Designing a minibinder for a streptococcal beta strand repeat protein

The surface this binder covers is a run of beta strands and connecting loops, where exposed backbone lies beside a mixture of nonpolar and charged side chains. It belongs to a DUF4097 family beta strand repeat-containing protein from Streptococcus, and the sequence here may be a single domain of it. Every structure and every effect on binding described below comes from computation, with no experiment behind it.

Target sequence: MNVFKAISFWMIPKITITVPFNKLEACNIKVKYSTAVFKWLKADDISLYTAGGSIFINDLECNTCSLTCDMGNTSLQGIIQKNANFTCGMGNIIFSGDQKTPSYKLKVNSGIITVNGFSYTNTTYEQKNPNCESPNFYLNCNMGNIAIT

Starting binder, 68 residues: MEPIKPTLSAKKFSEEFIKLAKEKVEELKKHKPKKLTLKYKDKDGNEIEITLTARKEDLVSNDAELEI

At the outset, the binder's third strand pairs with the target's backbone between E25 and K32, and its fourth strand hydrogen bonds to target T16. Each design is made from the running best and compared with it, beginning with this starting binder.

What does E65H do in the binder's fourth strand? The glutamate only grazes target I17 and T18. The modelled interface is about as good as before, so the change is not kept. The histidine rests against T18 and the binder shifts its position, but the closer contact brings no clear gain.

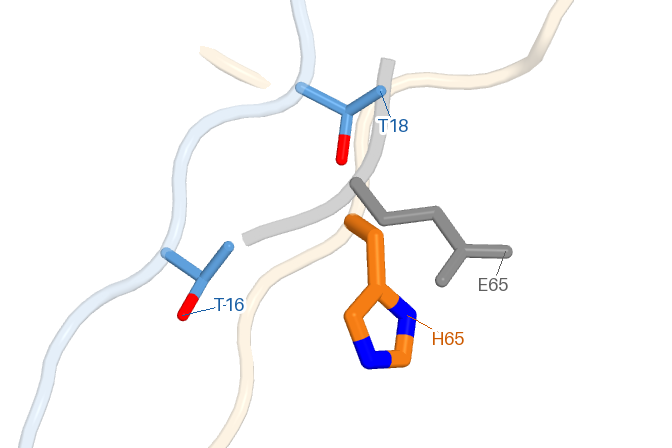
E65H beside target T16 and T18, with the old side chain in gray, the new one in orange and the target's residues in blue. In every panel, a dashed line is a polar contact in that particular model; the text goes by what most predictions agree on, which may be fewer bonds.

How does the binder respond to L38E and A54L together? L38, in the second strand, lightly brushes target I17, while A54, in the third, sits against target F21. The modelled interface deteriorates, and the pair is dropped. No reliable placement of the binder emerges. A charge near nonpolar I17 could be responsible, as could crowding at F21, and this design cannot separate the two.

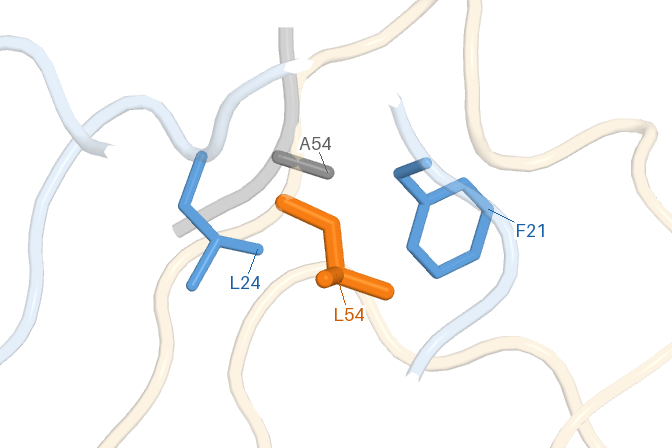
A54L with target F21 and L24.

What follows from R55L, in the loop after the third strand? The arginine lies against target E25 and forms a salt bridge with target D44, though it is also near the like charge of target K23. This design is expected to be a weaker binder and is set aside. Its position on the target becomes uncertain, plausibly because leucine cannot pair with the acidic side chains here.

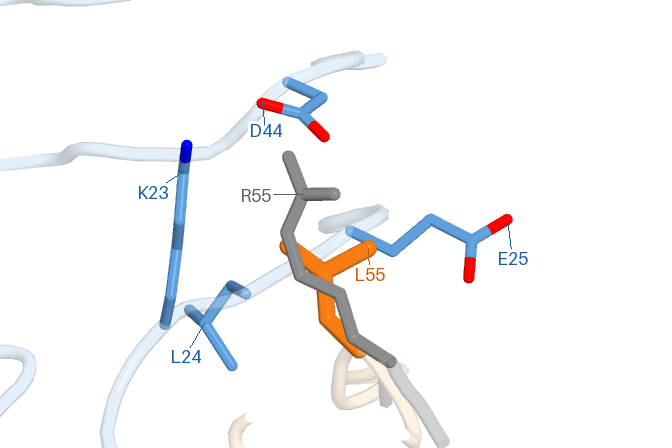
R55L with target K23, L24, E25 and D44.

What about the two loop changes F13Q and I68M? Neither original residue has a steady contact with the target. The modelled interface holds level, and the running best stays. Q13 remains out of contact, while M68 reaches target I15. The binder moves and its I48 leaves target V31, so a gain in one place may offset a loss in another.

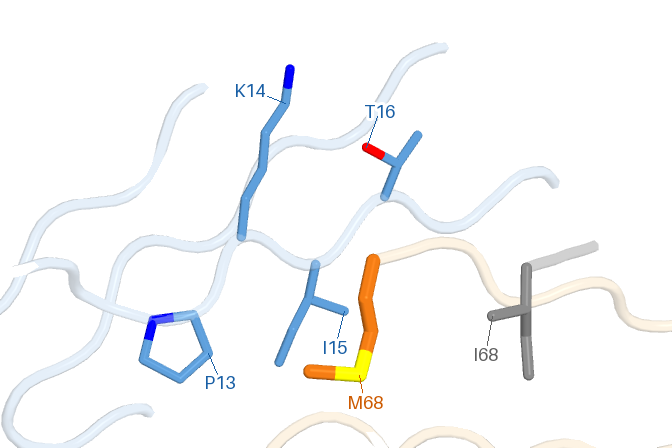
I68M with target P13, K14, I15 and T16, the old binder laid onto the new pose.

Does L8K, in the first strand, make a difference? The leucine has no consistent partner on the target. Predicted binding is essentially unchanged, and the lysine is not retained. It finds no partner either, which probably explains why the added charge matters little even though the binder shifts.

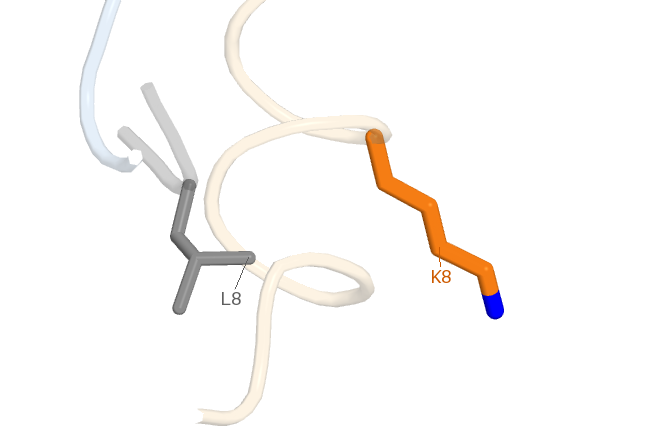
L8K, with the old binder laid onto the new pose and no target residue close enough to draw.

What happens with L28M in the binder's helix? The leucine just reaches target V19 and P20. The modelled interface neither improves nor deteriorates appreciably, so leucine stays. In a shifted arrangement, the methionine lies against P20 and F21. Either nonpolar side chain seems acceptable beside this target loop.

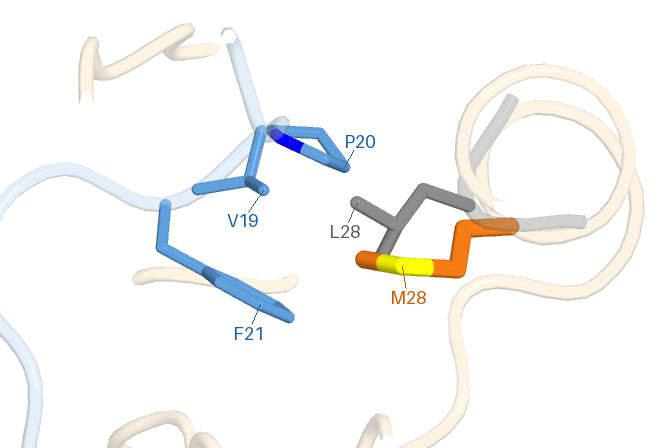
L28M with target V19, P20 and F21.

What is the effect of I50T in the third strand? The isoleucine nestles against target I29 and F38. The prediction is for a weaker binder, and the change is discarded. The model no longer settles on a dependable complex. Threonine keeps the branched shape but is smaller and carries a hydroxyl, which probably suits these hydrophobic neighbors poorly.

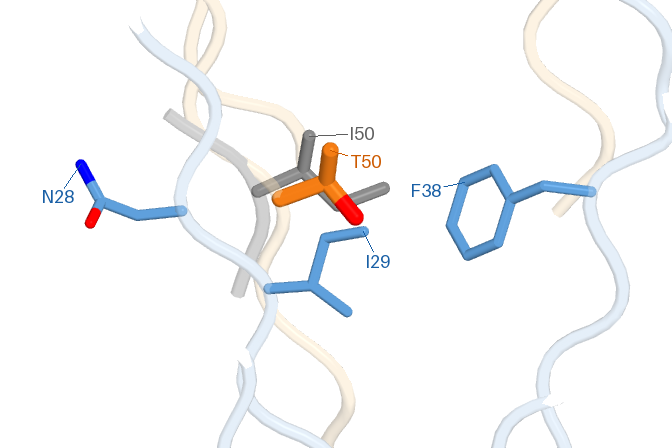
I50T with target N28, I29 and F38.

How does E65D compare with the running best? Here again the starting point is a glutamate in faint contact with target I17 and T18. The modelled interface comes out much the same, and the change is left behind. The binder shifts, with the aspartate skimming T16 and T18. Since histidine also makes little difference, this side chain appears to contribute little in these designs.

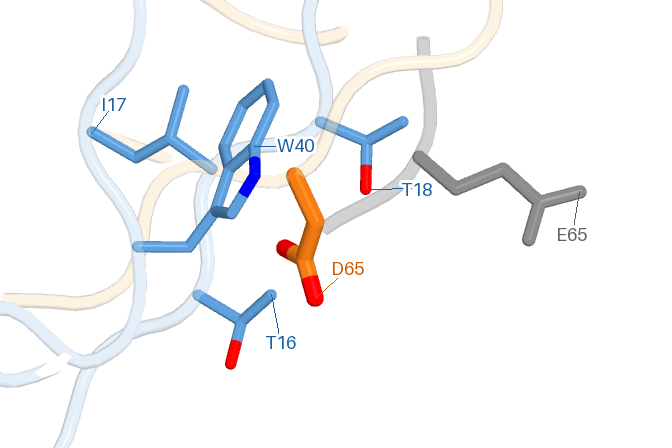
E65D with target T16, I17, T18 and W40, the old binder laid onto the new pose.

What comes of A10V, in the loop after the first strand? The alanine makes no lasting contact with the target. The design is expected to bind about as well as the running best, which remains in place. The binder repositions and V10 forms a backbone hydrogen bond with target I15. The contacts do not explain why this brings no benefit.

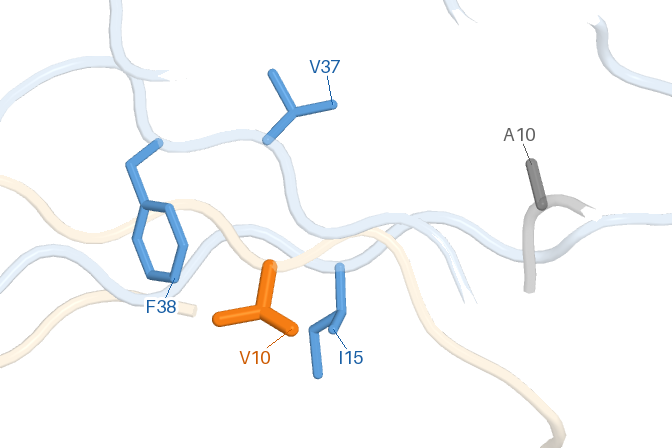
A10V with target I15, V37 and F38, the old binder laid onto the new pose.

Does K34R alter the interface? This loop lysine forms a salt bridge with target E25. There is no real change in the modelled interface, and lysine is retained. Arginine makes the same salt bridge despite a shift of the binder, suggesting that either positive side chain can serve.

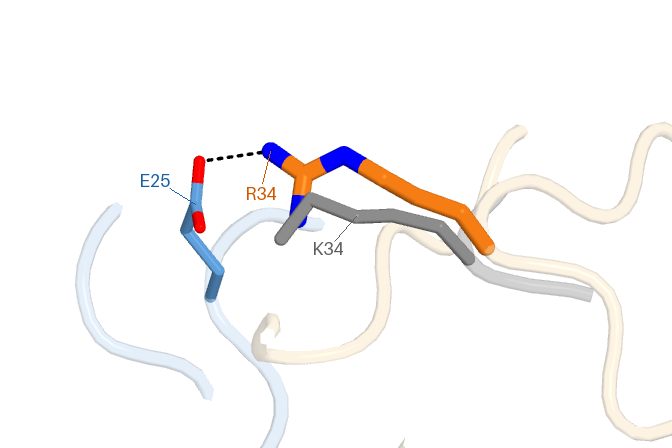
K34R with target E25.

How does E47T fare in the third strand? The glutamate lies along target K32, and the two residues share backbone hydrogen bonding. The modelled interface deteriorates, so the change goes no further. The binder cannot be placed with any certainty. Threonine can make the same backbone bonds, so the likelier loss is the long acidic side chain next to the target's lysines.

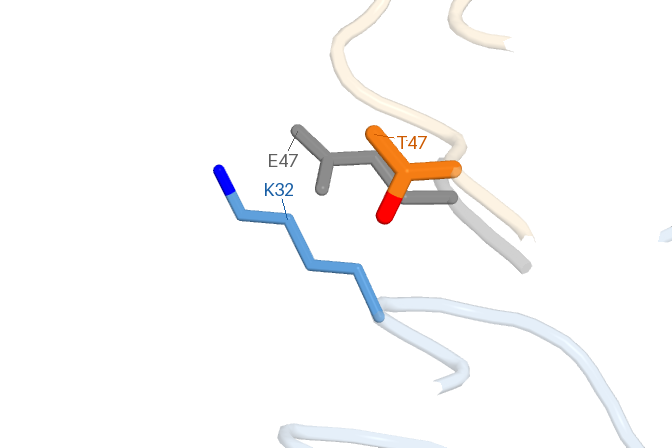
E47T with target K32.

What does P6I do in the first strand? The proline makes only glancing contact with target I12. The modelled interface improves greatly, and this design becomes the running best. The binder takes up a new position, with I6 hydrogen bonding to the backbone of target I17 and pressing against target F38. Nearby, binder M1 meets target N22, P3 meets target T18, and I4 forms a backbone hydrogen bond with target V19, while binder I50 gives up its contact with F38. Proline lacks the backbone NH used in strand pairing, so replacing it probably lets this segment lie along the target, with isoleucine adding a hydrophobic anchor.

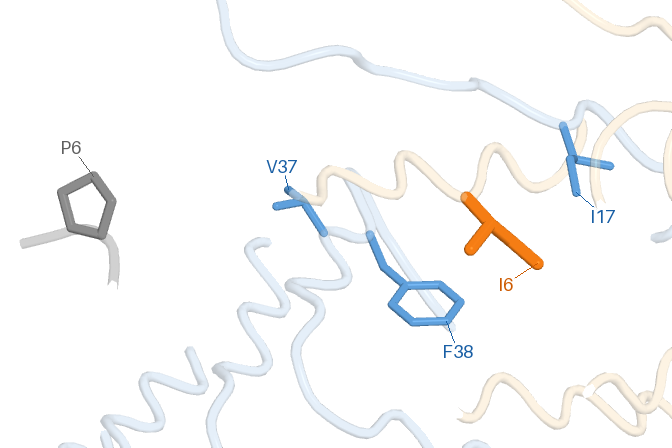
P6I with target I17, V37 and F38, the old binder laid onto the new pose.

With I6 in place, what does E26K do in the helix? The glutamate has no stable contact with the target. Expected binding stays about the same, and the change is not adopted. The lysine also stays clear of the target, so the charge reversal is probably too remote to matter.

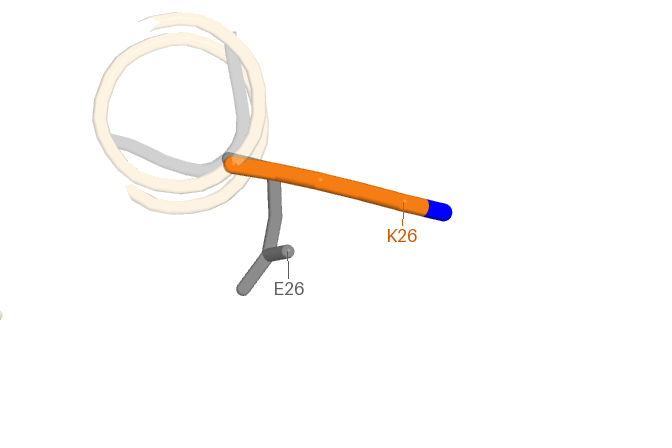
E26K, with no target residue close enough to draw.

What results from L52F in the third strand? In the running best, the leucine sits among target V19, F21, L24 and C27. A weaker binder is predicted, and leucine stays. The phenylalanine keeps those neighbors and adds target F38, but binder R55 loses a backbone hydrogen bond with target K23. The ring may be too bulky for this hydrophobic patch, disturbing the adjoining loop.

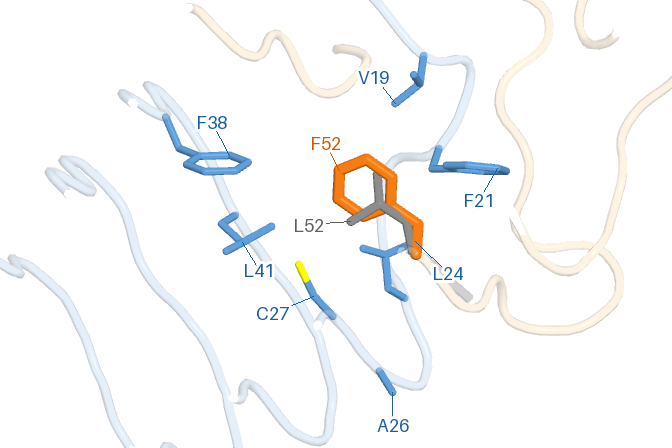
L52F with target V19, F21, L24, A26, C27, F38 and L41.

How do E2K and V60I work out together? Both are in loops, with E2 against target W40 and V60 against target P20 and N22. The modelled interface improves, and both changes enter the running best. K2 still lies on W40, while I60 keeps the valine's contacts and adds a backbone hydrogen bond with P20. Binder I4 also gains contact with N22. Lysine may suit the tryptophan ring, and isoleucine may seat its loop more snugly, but neither change can be credited alone.

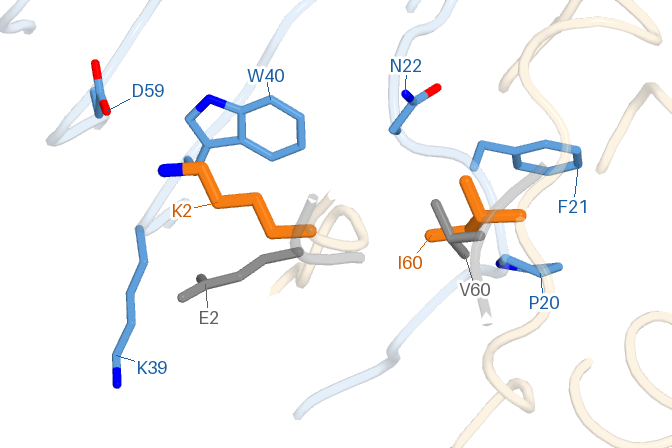
V60I and E2K with target P20, F21, N22, K39, W40 and D59.

What does L66F bring to the fourth strand? The leucine now only skirts target I15, T16 and I17. The modelled interface deteriorates, and the change is rejected. The phenylalanine has no steady target contact. Binder K5 gains a backbone hydrogen bond with target K39 and T53 settles against target A26, but I4, K5 and D58 lose contact with target N22, T18 and K23, respectively. Accommodating the ring may unsettle other parts of the interface.

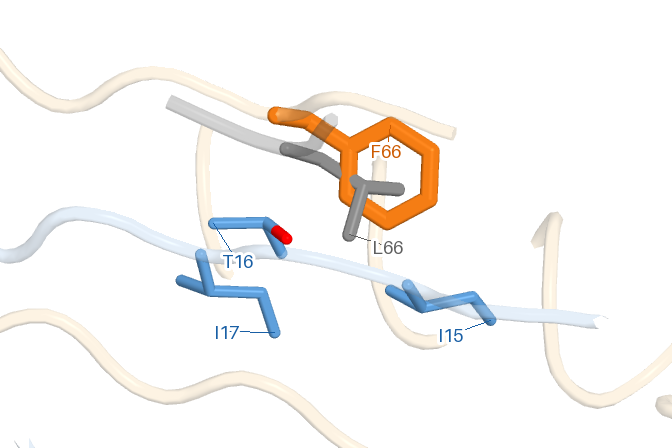
L66F with target I15, T16 and I17.

What is the outcome of combining D58T and E67Y? D58, in a loop, hydrogen bonds to the backbone of target N22 and lies against target K23, while E67, in the fourth strand, pairs with the backbone of target T16. The design is expected to be a weaker binder, and neither change is kept. Y67 preserves its backbone bond, but T58 makes only faint contact with target P20 through K23. Binder I4 also loses target N22, and I50 loses target I29. The loosened loop at position 58 is a plausible cause, though the tyrosine may share responsibility.

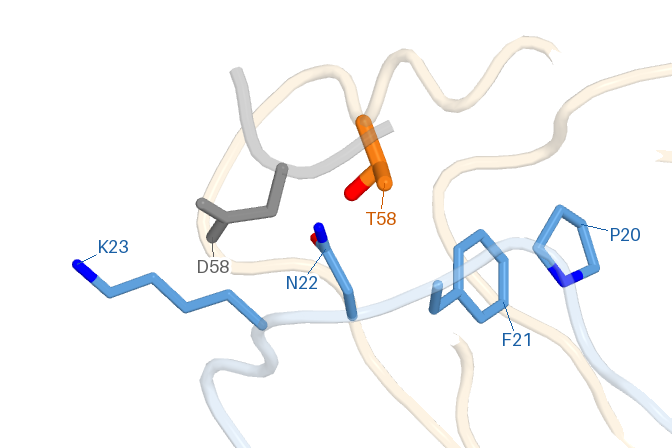
D58T with target P20, F21, N22 and K23.

What happens when H31G is made in the helix? The histidine has no regular contact with the target. The modelled interface improves, making this the running best. Glycine does not touch the target either, but binder L36 now rests against target V19. The effect is presumably indirect: removing the side chain may let the helix and the neighboring strand settle differently, though the contacts do not establish this.

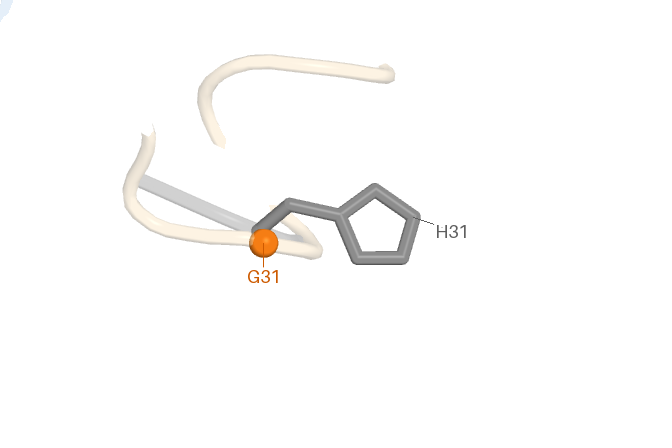
H31G, with no target residue close enough to draw.

That design is the best overall. It carries E2K, P6I, H31G and V60I, has a confidently modelled interface, and is expected to be a much stronger binder than the starting one.

Final sequence: MKPIKITLSAKKFSEEFIKLAKEKVEELKKGKPKKLTLKYKDKDGNEIEITLTARKEDLISNDAELEI

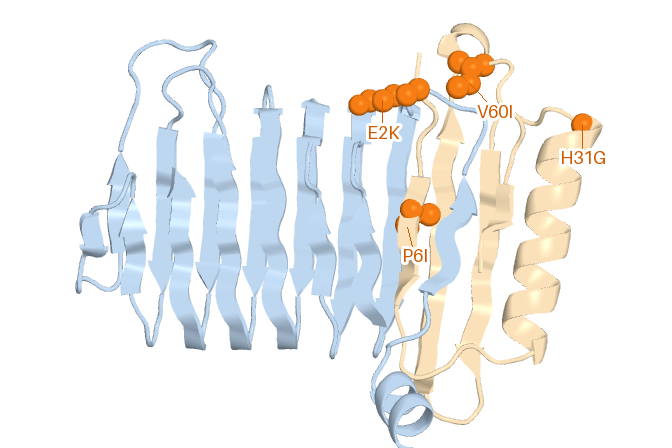
The whole final complex, with the target in pale blue, the binder in pale orange and the side chains that differ from the start as orange spheres.

The predictions favor a binder that pairs with this target's exposed backbone and covers the hydrophobic residues alongside it. Binder residues 4 to 10 follow target P13 through F21 and also bond to T35 and V37, while the third strand follows target E25 through K32. Position 6 favors isoleucine over proline, offering both a backbone NH and a nonpolar side chain for target I29 and F38. Binder I4, I50 and L52 supply further aliphatic contact around target V19, F21, L24 and I29.

At the margins, the models favor a long acidic residue at binder position 47, near target K30 and K32, and arginine at 55, near target E25 and D44. They also favor glycine at 31 and, as a pair, lysine at 2 and isoleucine at 60. They argue against threonine at 47 or 50, leucine at 55 and phenylalanine at 52 or 66, and against the combinations L38E with A54L and D58T with E67Y. A bigger side chain or an extra contact is not enough in these predictions, particularly when it disturbs the binder's hold on the target loop from V19 to K23.